The starting design was a 79-residue minibinder, built from β-strands and a helix, directed at a DUF2441 domain-containing protein from Enterobacterales. It had no reliably modelled position on the target. All structures and binding outcomes here were computed, not measured.

Target sequence: MNGGDDNGEGKALLIGLVFELVRRSHFPEKPSRYQSLFACEQLNEVKQFRALLAKERGDENILTAPIYEVLSWEPVHRGDMNLLNGNCPVLELYHRAHLYWSGEPAPVKKGKEEEKPFWELLIPLPVVFGHRVPEPMEPSSA

Starting design: MTSEVEIEAYEDEEGYYARLVIRDEDGNKYVVEMRTGPEDKEPIGYYLVPDPEELLDIFIETLERLGIEYEEKVRREEE

Predicted structure:
């Protein structure tokens, strides 16, 4: 379904579709993003992601969303989330998808040397959730 | 929509359980249980739960991939 440029969901669908097509064609052993849990290797990374997600969606409730430990026995994929940016021509998305499934970081652009990889883990289902991460910033004074 | 999510892990007479409880804005409560034998294994990563309904879908798909029967109950609470 075509959502157009104004909907934002159309861009997310396009990115997902291009990445899945590249995966199926060139990296079939990697887990599908549509059938995987997105996680971070380190606690500080998932906390950074939570802040970014709250900002992107304009939803302050995400700032208090819980974080859980994840266990899995299946091979996972580590990809640079910076490559999941759809602000580029479609043919460039194919190139970014190849980099992502190869496990390579997004290229550093001149003038943007401070950009670092932002790794995510794709963990294929099934997964097992562990304990909730305790956090000191829970609303406790209300 | 803002739903609440809680995962509980516990042990009972049948073994080790993980239980997902989701409460949506309409007061519906979904309880999905997964019977799993915990392994002595360290966590591989950390998952953020930004949308409780997405977590429910993941939990159900996990049970289906493992071939585990599950009981889904819909409870409505008057508020």
């Amino acid at each position: 379904m075509n959502g157009g440029d104004d909907n934002g969901e159309g861009k997310a669908l396009l990115i997902g579709l291009v990445f899945e097509l590249v995966r199926r064609s060139h990296f079939p052993e990697k887990p599908s993003r549509y059938q995987s849990l997105f996680a971070c290797e380190q606690l500080n990374e998932v906390k950074q992601f939570r802040a970014l997600l709250a900002k992107e969606r304009g939803d302050e409730n995400i700032l208090t969303a819980p974080i859980y430990e994840v266990l899995s026995w299946e091979p996972v994929h580590r990809g640079d989330m910076n490559l999941l940016n759809g602000n580029c021509p479609v043919l460039e998305l194919y190139h970014r998808a190849h980099l992502y499934w190869s496990g390579e970081p997004a290229p550093v652009k001149k003038g943007k040397e401070e950009e670092k990889p932002f790794w995510e883990l794709l963990i294929p289902l099934p997964v097992v959730f562990g304990h909730r991460v305790p956090e000191p910033m829970e609303p406790s004074s209300a | 929509m803002t739903s609440e999510v809680e995962i509980e892990a516990y042990e009972d007479e049948e073994g080790y359980y993980a239980r997902l409880v989701i409460r949506d804005e309409d007061g519906n409560k979904y309880v999905v249980e997964m019977r799993t034998g915990p392994e002595d294994k360290e966590p591989i990563g950390y998952y953020l739960v930004p949308d409780p309904e997405e977590l429910l879908d993941i939990f159900i798909e996990t049970l289906e991939r493992l071939g585990i029967e599950y009981e889904e109950k819909v409870r409505r609470e008057e508020e």

Each trial edited the binder and was compared with the parent sequence, the best design up to that point. Edits were carried forward only where stated. They came in pairs, so the effect of either alone could only be inferred.

## Trial 1

The model suggested that Ile7→Phe with Tyr46→Ser loosened binding relative to the parent sequence. The edits enlarged a side chain in the binder's first strand and removed an aromatic ring from its fourth. Neither design docked convincingly, so contacts could not explain the difference.

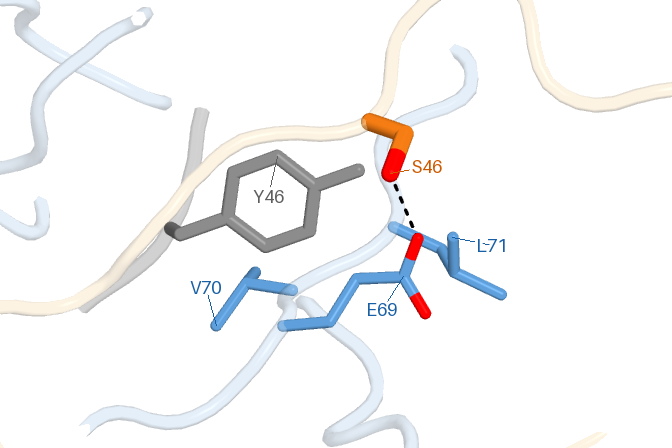
Tyr46→Ser near target Glu69, Val70 and Leu71, with the old binder laid onto the new pose; close-ups show old side chains in gray, new ones in orange and target residues in blue. Here and below, any dashes link polar atoms that lie close in one sampled model; some don't hold up in repeat predictions, and the text doesn't count them.

## Trial 2

The Tyr47→Trp, Pro50→Val variant was assessed next, and its predicted binding was weaker than that of the parent sequence. It had a larger ring in the fourth strand and a less constrained loop just beyond. Its placement remained too uncertain to show a cause.

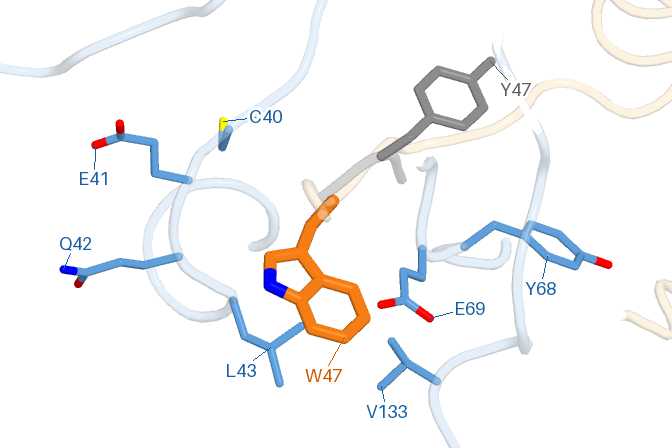
Tyr47→Trp near target Cys40, Tyr68 and Glu69, with the old binder laid onto the new pose.

## Trial 3

For Gly45→Phe with Leu66→Ile, the computed result was a loss of binding relative to the parent sequence. The edits added bulk to the fourth strand and β-branching to the helix. Again there was no dependable interface to interpret.

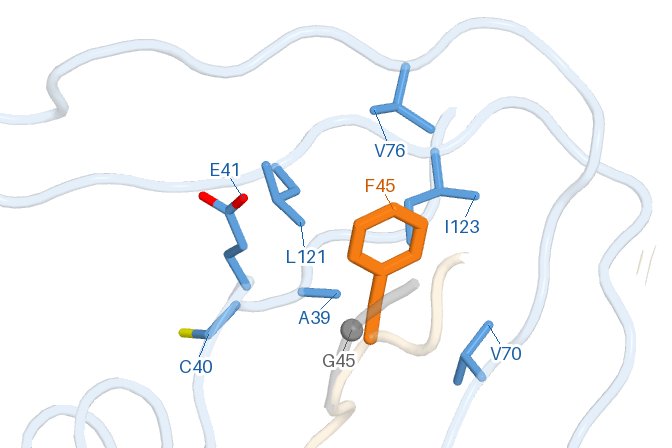
Gly45→Phe near target Ala39, Val70 and Ile123.

## Trial 4

In the Lys41→Leu, Val49→Ala variant, predicted recognition of the target was greatly improved, and a defined interface emerged. The edits lay in loops at either end of the binder's fourth strand. Leu41 rested against target Leu71 and Trp73, a greasy surface that plausibly suited it better than charged lysine. Ala49 formed a main-chain hydrogen bond with target Pro66 and lay against target Tyr68. This variant became the parent sequence.

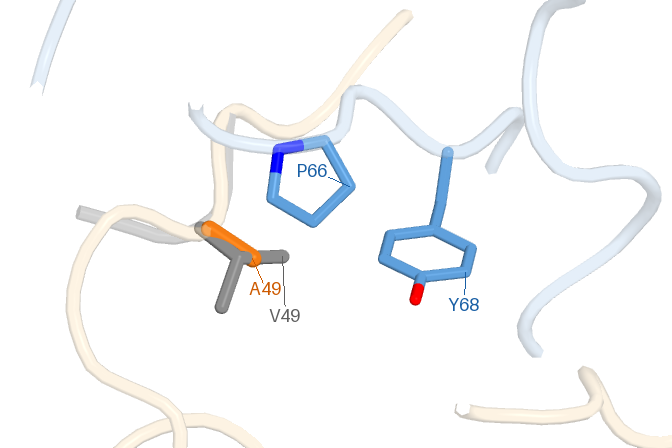
Val49→Ala beside target Pro66 and Tyr68.

## Trial 5

With Glu33→Trp and Tyr47→Asp, the modelled complex seemed far more loosely bound and lost its defined arrangement. Binder Glu33, in the third strand, had touched target Phe129. Binder Tyr47 had covered target Leu37 and Phe129 while pairing its backbone with target Tyr68. A carboxylate probably suited that nonpolar patch poorly, although the bulky tryptophan may also have interfered.

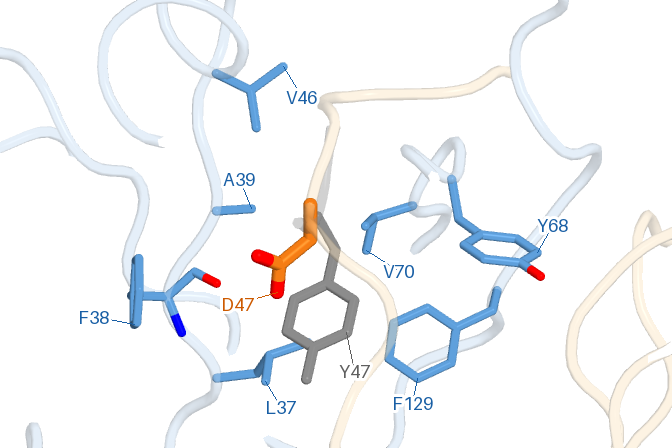
Tyr47→Asp near target Leu37, Tyr68 and Phe129.

## Trial 6

The edits were Glu42→Arg and Ile44→Val, and the binder's predicted hold became tighter. In the fourth strand, Glu42 had only grazed target Val70 and Leu71, whereas Arg42 paired its backbone with target Ser72 and hydrogen-bonded to the main chain of target Glu74.

Val44 kept isoleucine's backbone bond to target Val70 and its packing against Ser72 and Ile123, and added packing against Val70, Leu71 and Val76. The strand seemed to seat more closely, although binder Glu61 and Arg65 lost touch with target Leu125. Both edits were carried forward.

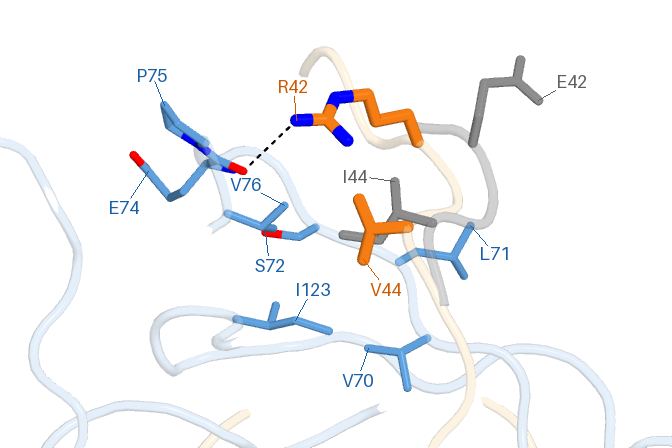
Ile44→Val and Glu42→Arg among target Val70, Ser72, Glu74 and Ile123.

## Trial 7

Modelling indicated that Glu33→Met with Gly45→Ala greatly loosened binding, leaving no reliable docking position. Binder Glu33 had only brushed target Phe129 and Gly130, but Gly45 had shared a backbone hydrogen bond with target Val70. Even a methyl group may have crowded this strand pairing, though the methionine's part could not be excluded.

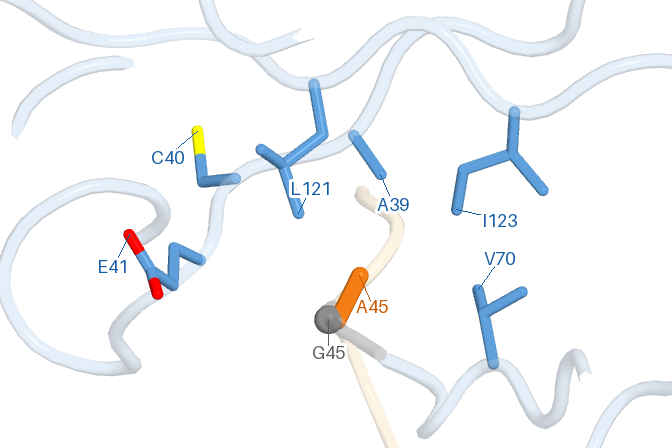
Gly45→Ala near target Ala39, Cys40 and Val70.

## Trial 8

The Asp40→Glu, Ala49→Val variant was predicted to bind much more weakly than the parent sequence. Binder loop residue 40 stayed peripheral, skimming target Trp73. Val49 kept alanine's contacts with target Pro66 and Tyr68, but among other shifts, neighbouring Pro50 lost target Ile62. Together with trial 4, this hinted that valine fitted the loop less well, although the local contacts hardly explained so large a loss.

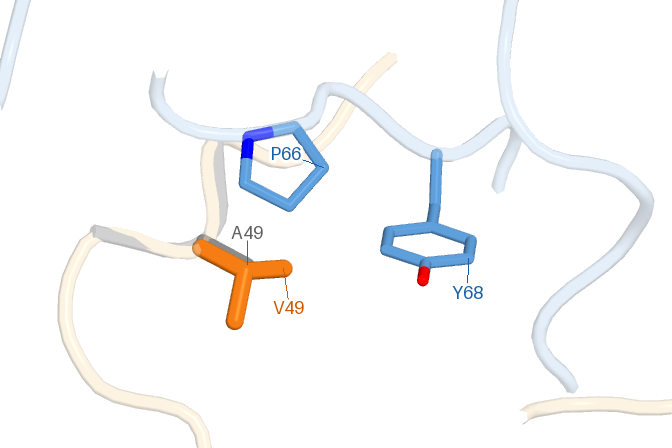
Ala49→Val beside target Pro66 and Tyr68.

## Trial 9

For Leu41→Ser with Leu48→Ile, the calculation gave a loss of binding relative to the parent sequence. Binder Leu41 had spanned target Leu71, Ser72, Trp73 and Val128, while serine reached only Trp73. Ile48, in the fourth strand, retained target Phe49, Arg50 and Ala65 and added Val46. Reduced hydrophobic coverage at position 41 was the likelier cause.

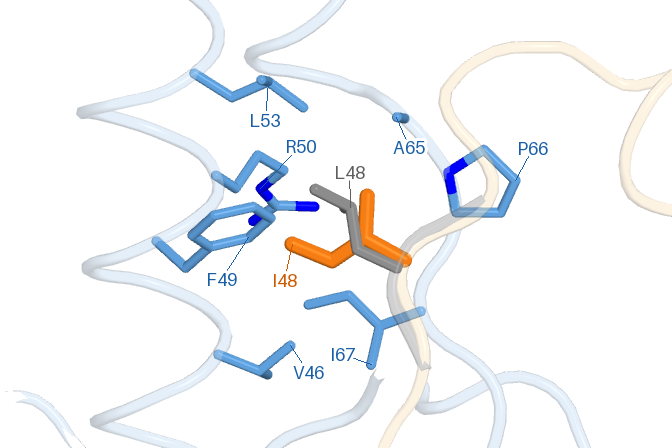
Leu48→Ile among target Val46, Phe49, Arg50 and Ala65.

## Trial 10

In the Tyr46→Ile, Glu61→Phe variant, computed recognition was about equal to that of the parent sequence, which was retained. Ile46 preserved tyrosine's backbone bond to target Cys40 and much of its packing, exchanging target Ile67 and Glu69 for Tyr68. On the helix, Phe61 lay against target Leu125 and Pro126, where glutamate had made only glancing contact with Leu125. The edits were either both tolerated or offset each other.

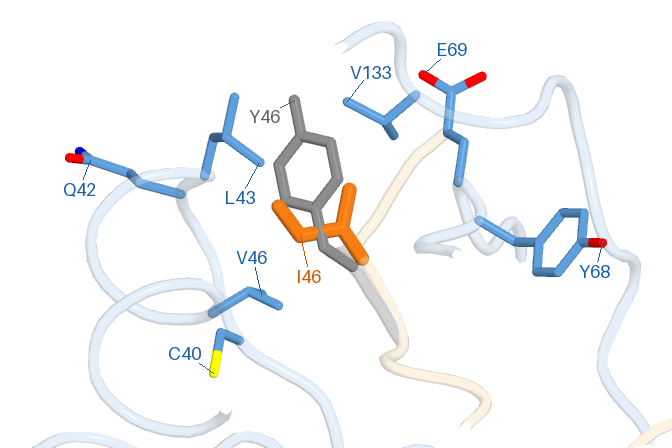
Tyr46→Ile among target Cys40, Leu43, Val46 and Val133.

## Trial 11

With Ala18→Asn and Asp40→Asn, the predicted complex seemed much more tightly bound. In the second strand, Ala18 had made no consistent contact, but Asn18 lay against target Phe129 and hydrogen-bonded to its backbone. Binder Ile7 also gained a hydrogen bond to target Tyr68 and packing against Tyr68 and Phe129, while binder Met34 and Leu66 lost contacts.

Asn40, like aspartate, merely brushed target Ser72 and Trp73. An amide satisfying an exposed backbone group made Asn18 the more plausible source of the gain. This variant became the parent sequence.

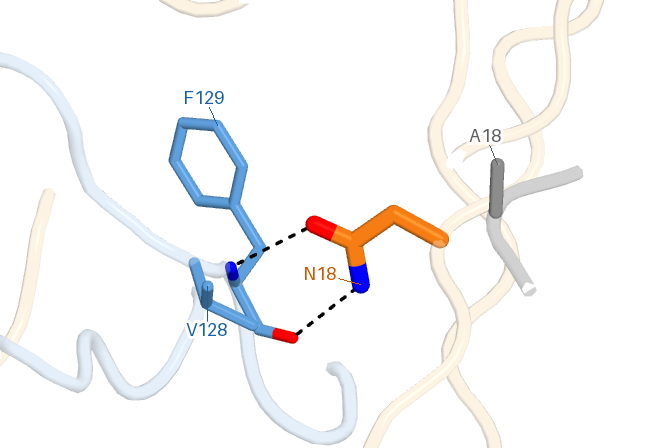
Ala18→Asn beside target Val128 and Phe129.

## Trial 12

The edits were Tyr46→Gly and Ala49→Ser, and the modelled hold became looser. Gly46 bonded to the backbone of target Val70 instead of Cys40 and gave up all of tyrosine's packing, including that with target Leu43, Val46 and Val133. Ser49 hydrogen-bonded to the main chain of target Ala65 and Pro66 but left Tyr68. The polar contacts apparently did not repay the lost packing.

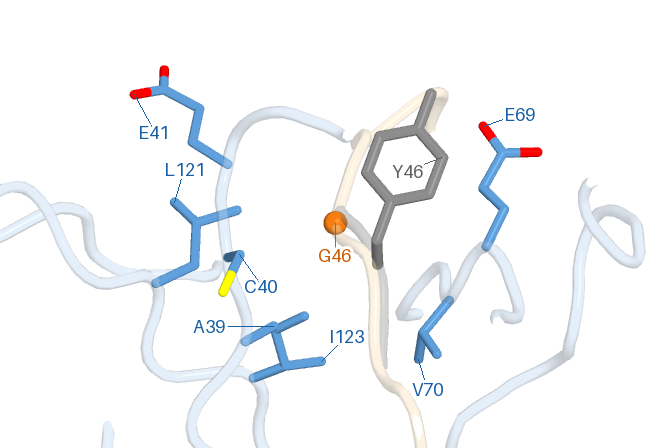
Tyr46→Gly near target Cys40, Glu69 and Val70.

## Trial 13

The model suggested that Ala9→Pro with Thr62→Ser loosened binding considerably. In the first strand, Ala9 had touched target Gly130 and made a backbone hydrogen bond to target His131. Proline, which has no amide hydrogen, touched both but lost the bond, a plausible cause. On the helix, Ser62 kept threonine's contact with target Pro126 and its bond to the backbone of Val127.

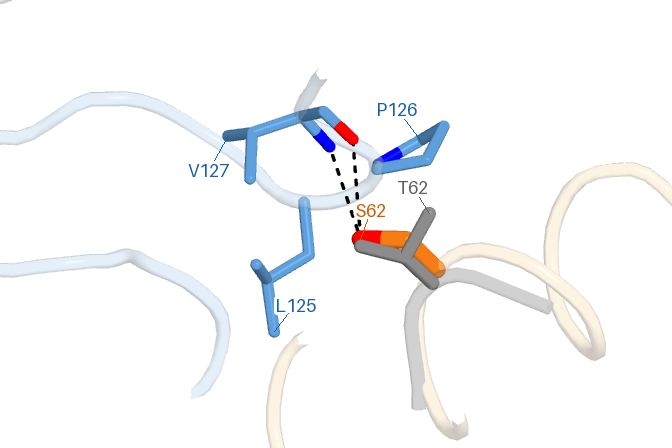
Thr62→Ser beside target Leu125, Pro126 and Val127.

## Trial 14

Predicted binding of the Ala9→Pro, Thr36→Val variant was far weaker than that of the parent sequence. Val36, in the third strand, rested on target Trp73 as threonine had. Pro9 again lacked the bond to target His131, and binder Phe59 again lost target Phe129. The recurrence with a different partner edit pointed toward the proline.

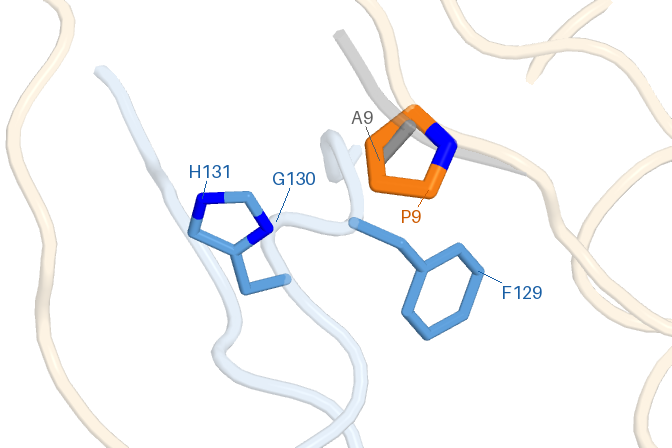
Ala9→Pro beside target Phe129, Gly130 and His131.

## Trial 15

For Ala9→Pro with Tyr47→Met, the computed result was a large loss of binding. The bond to target His131 was once more absent. Met47 retained tyrosine's backbone pairing and its contacts with target Leu37 and Phe129, and also reached Ala39 and Val70. That wider reach brought no apparent rescue.

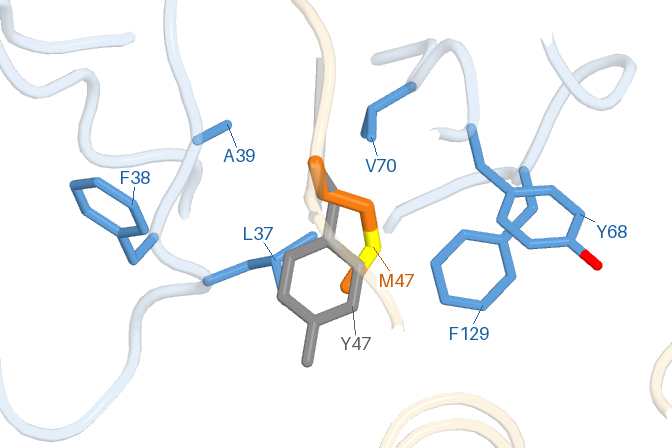
Tyr47→Met among target Leu37, Ala39, Val70 and Phe129.

## Trial 16

In the Tyr47→Met, Thr62→Ser variant, predicted recognition was much poorer than in the parent sequence. Both residues kept their predecessors' contacts, but binder Ile7 lost its bond to target Tyr68, Val44 lost target Leu71, and Pro50 lost target Ile62. Because Ala9 was intact, at least one of these edits was costly without the proline, perhaps by shifting how the binder sat.

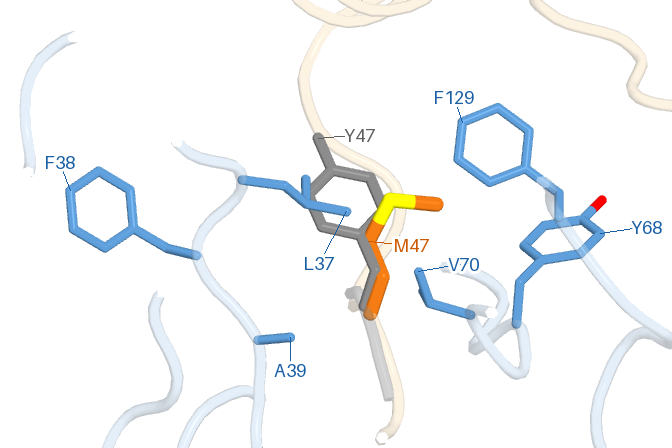
Tyr47→Met among target Leu37, Tyr68 and Phe129.

## Trial 17

With Tyr47→Trp and Thr62→Tyr, the modelled complex seemed far more loosely bound. Trp47 kept tyrosine's contacts and added target Val70. Tyr62 touched only target Leu125, forfeiting Pro126 and the hydrogen bond to Val127. Binder Leu55, Ile58 and Glu61 also lost contacts, suggesting that the extra bulk displaced the helix.

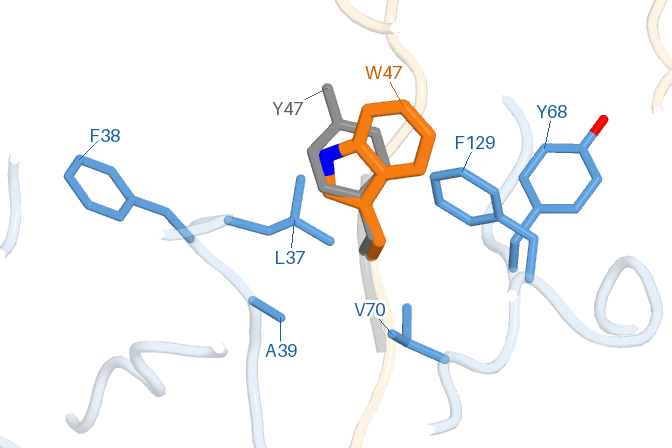
Tyr47→Trp among target Leu37, Val70 and Phe129.

## Trial 18

The edits were Leu41→Thr and Tyr47→Phe, and the predicted hold became much looser. Thr41 kept target Leu71 and Trp73 but no longer reached Ser72 or Val128. Phe47 reproduced tyrosine's contacts, and binder Pro38 and Asn40 gained contact with target Trp73 as Thr36 lost it. The shorter side chain at 41 probably contributed, as in trial 9, but a role for the missing tyrosine hydroxyl remained possible.

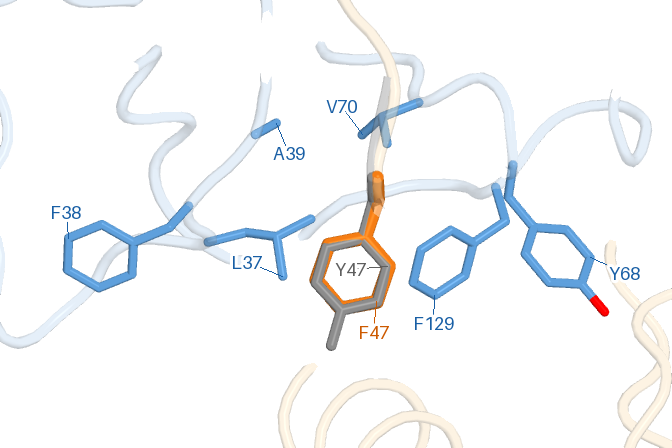
Tyr47→Phe among target Leu37, Tyr68 and Phe129.

## Trial 19

Modelling indicated that Ala9→Leu with Leu48→Phe greatly loosened binding. Leu9 gained target Leu71 but lost the bond to His131. Phe48 exchanged target Ala65 for Val46, Leu53 and Ile67. Meanwhile, binder Tyr16 parted from target Leu71 and Val128, and Asn18 stopped packing against target Phe129. The larger side chains apparently disrupted the neighbouring fit.

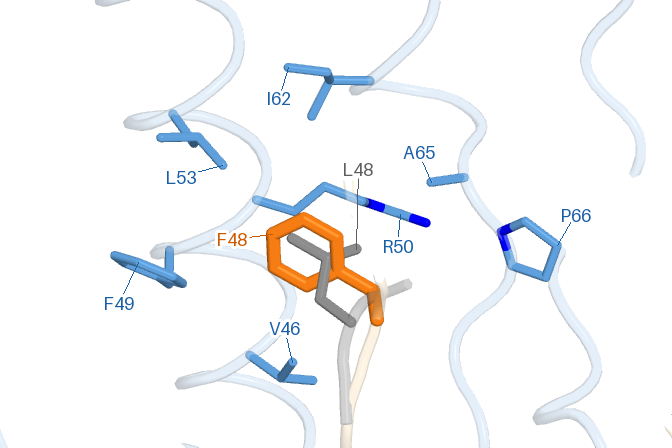
Leu48→Phe among target Val46, Phe49, Arg50 and Leu53.

## The final design and the target's preferences

The best design came from trial 11 and carried Ala18→Asn, Asp40→Asn, Lys41→Leu, Glu42→Arg, Ile44→Val and Val49→Ala. It had a confidently modelled interface and was predicted to bind far better than the starting design.

Final design: MTSEVEIEAYEDEEGYYNRLVIRDEDGNKYVVEMRTGPENLRPVGYYLAPDPEELLDIFIETLERLGIEYEEKVRREEE

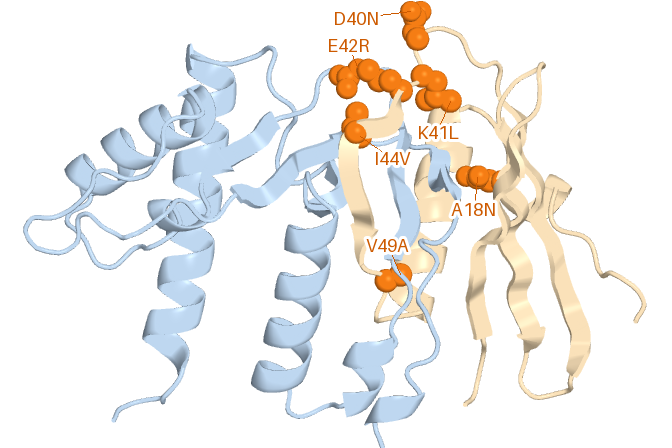
The whole final complex, with the target in pale blue, the binder in pale orange and side chains differing from the start as orange spheres.

The predictions favored a binder whose residues 42 to 49 paired through their backbone with target Pro66, Tyr68, Val70, Ser72 and Cys40. Along this stretch, the preferred pattern was Arg42, a compact valine at 44, glycine at 45, a large hydrophobic residue at 46, tyrosine at 47, leucine at 48 and a small alanine at 49. Leucine at 41 covered the nonpolar patch around target Leu71 and Trp73.

The other anchor was the target segment from Leu125 to His131. There the predictions favored alanine at binder position 9 for its backbone bond, and asparagine at 18 and threonine at 62 for bonds to the target's main chain. Binder Ile7, Tyr47, Leu55, Ile58 and Phe59 surrounded target Phe129.

With the caveat that no edit was tested alone, the predictions argued against proline or bulk at 9, short polar residues at 41, any side chain at 45, very small residues at 46, and replacing Tyr47 or Thr62. Extra packing was generally not favored when it came at the cost of an established hydrogen bond.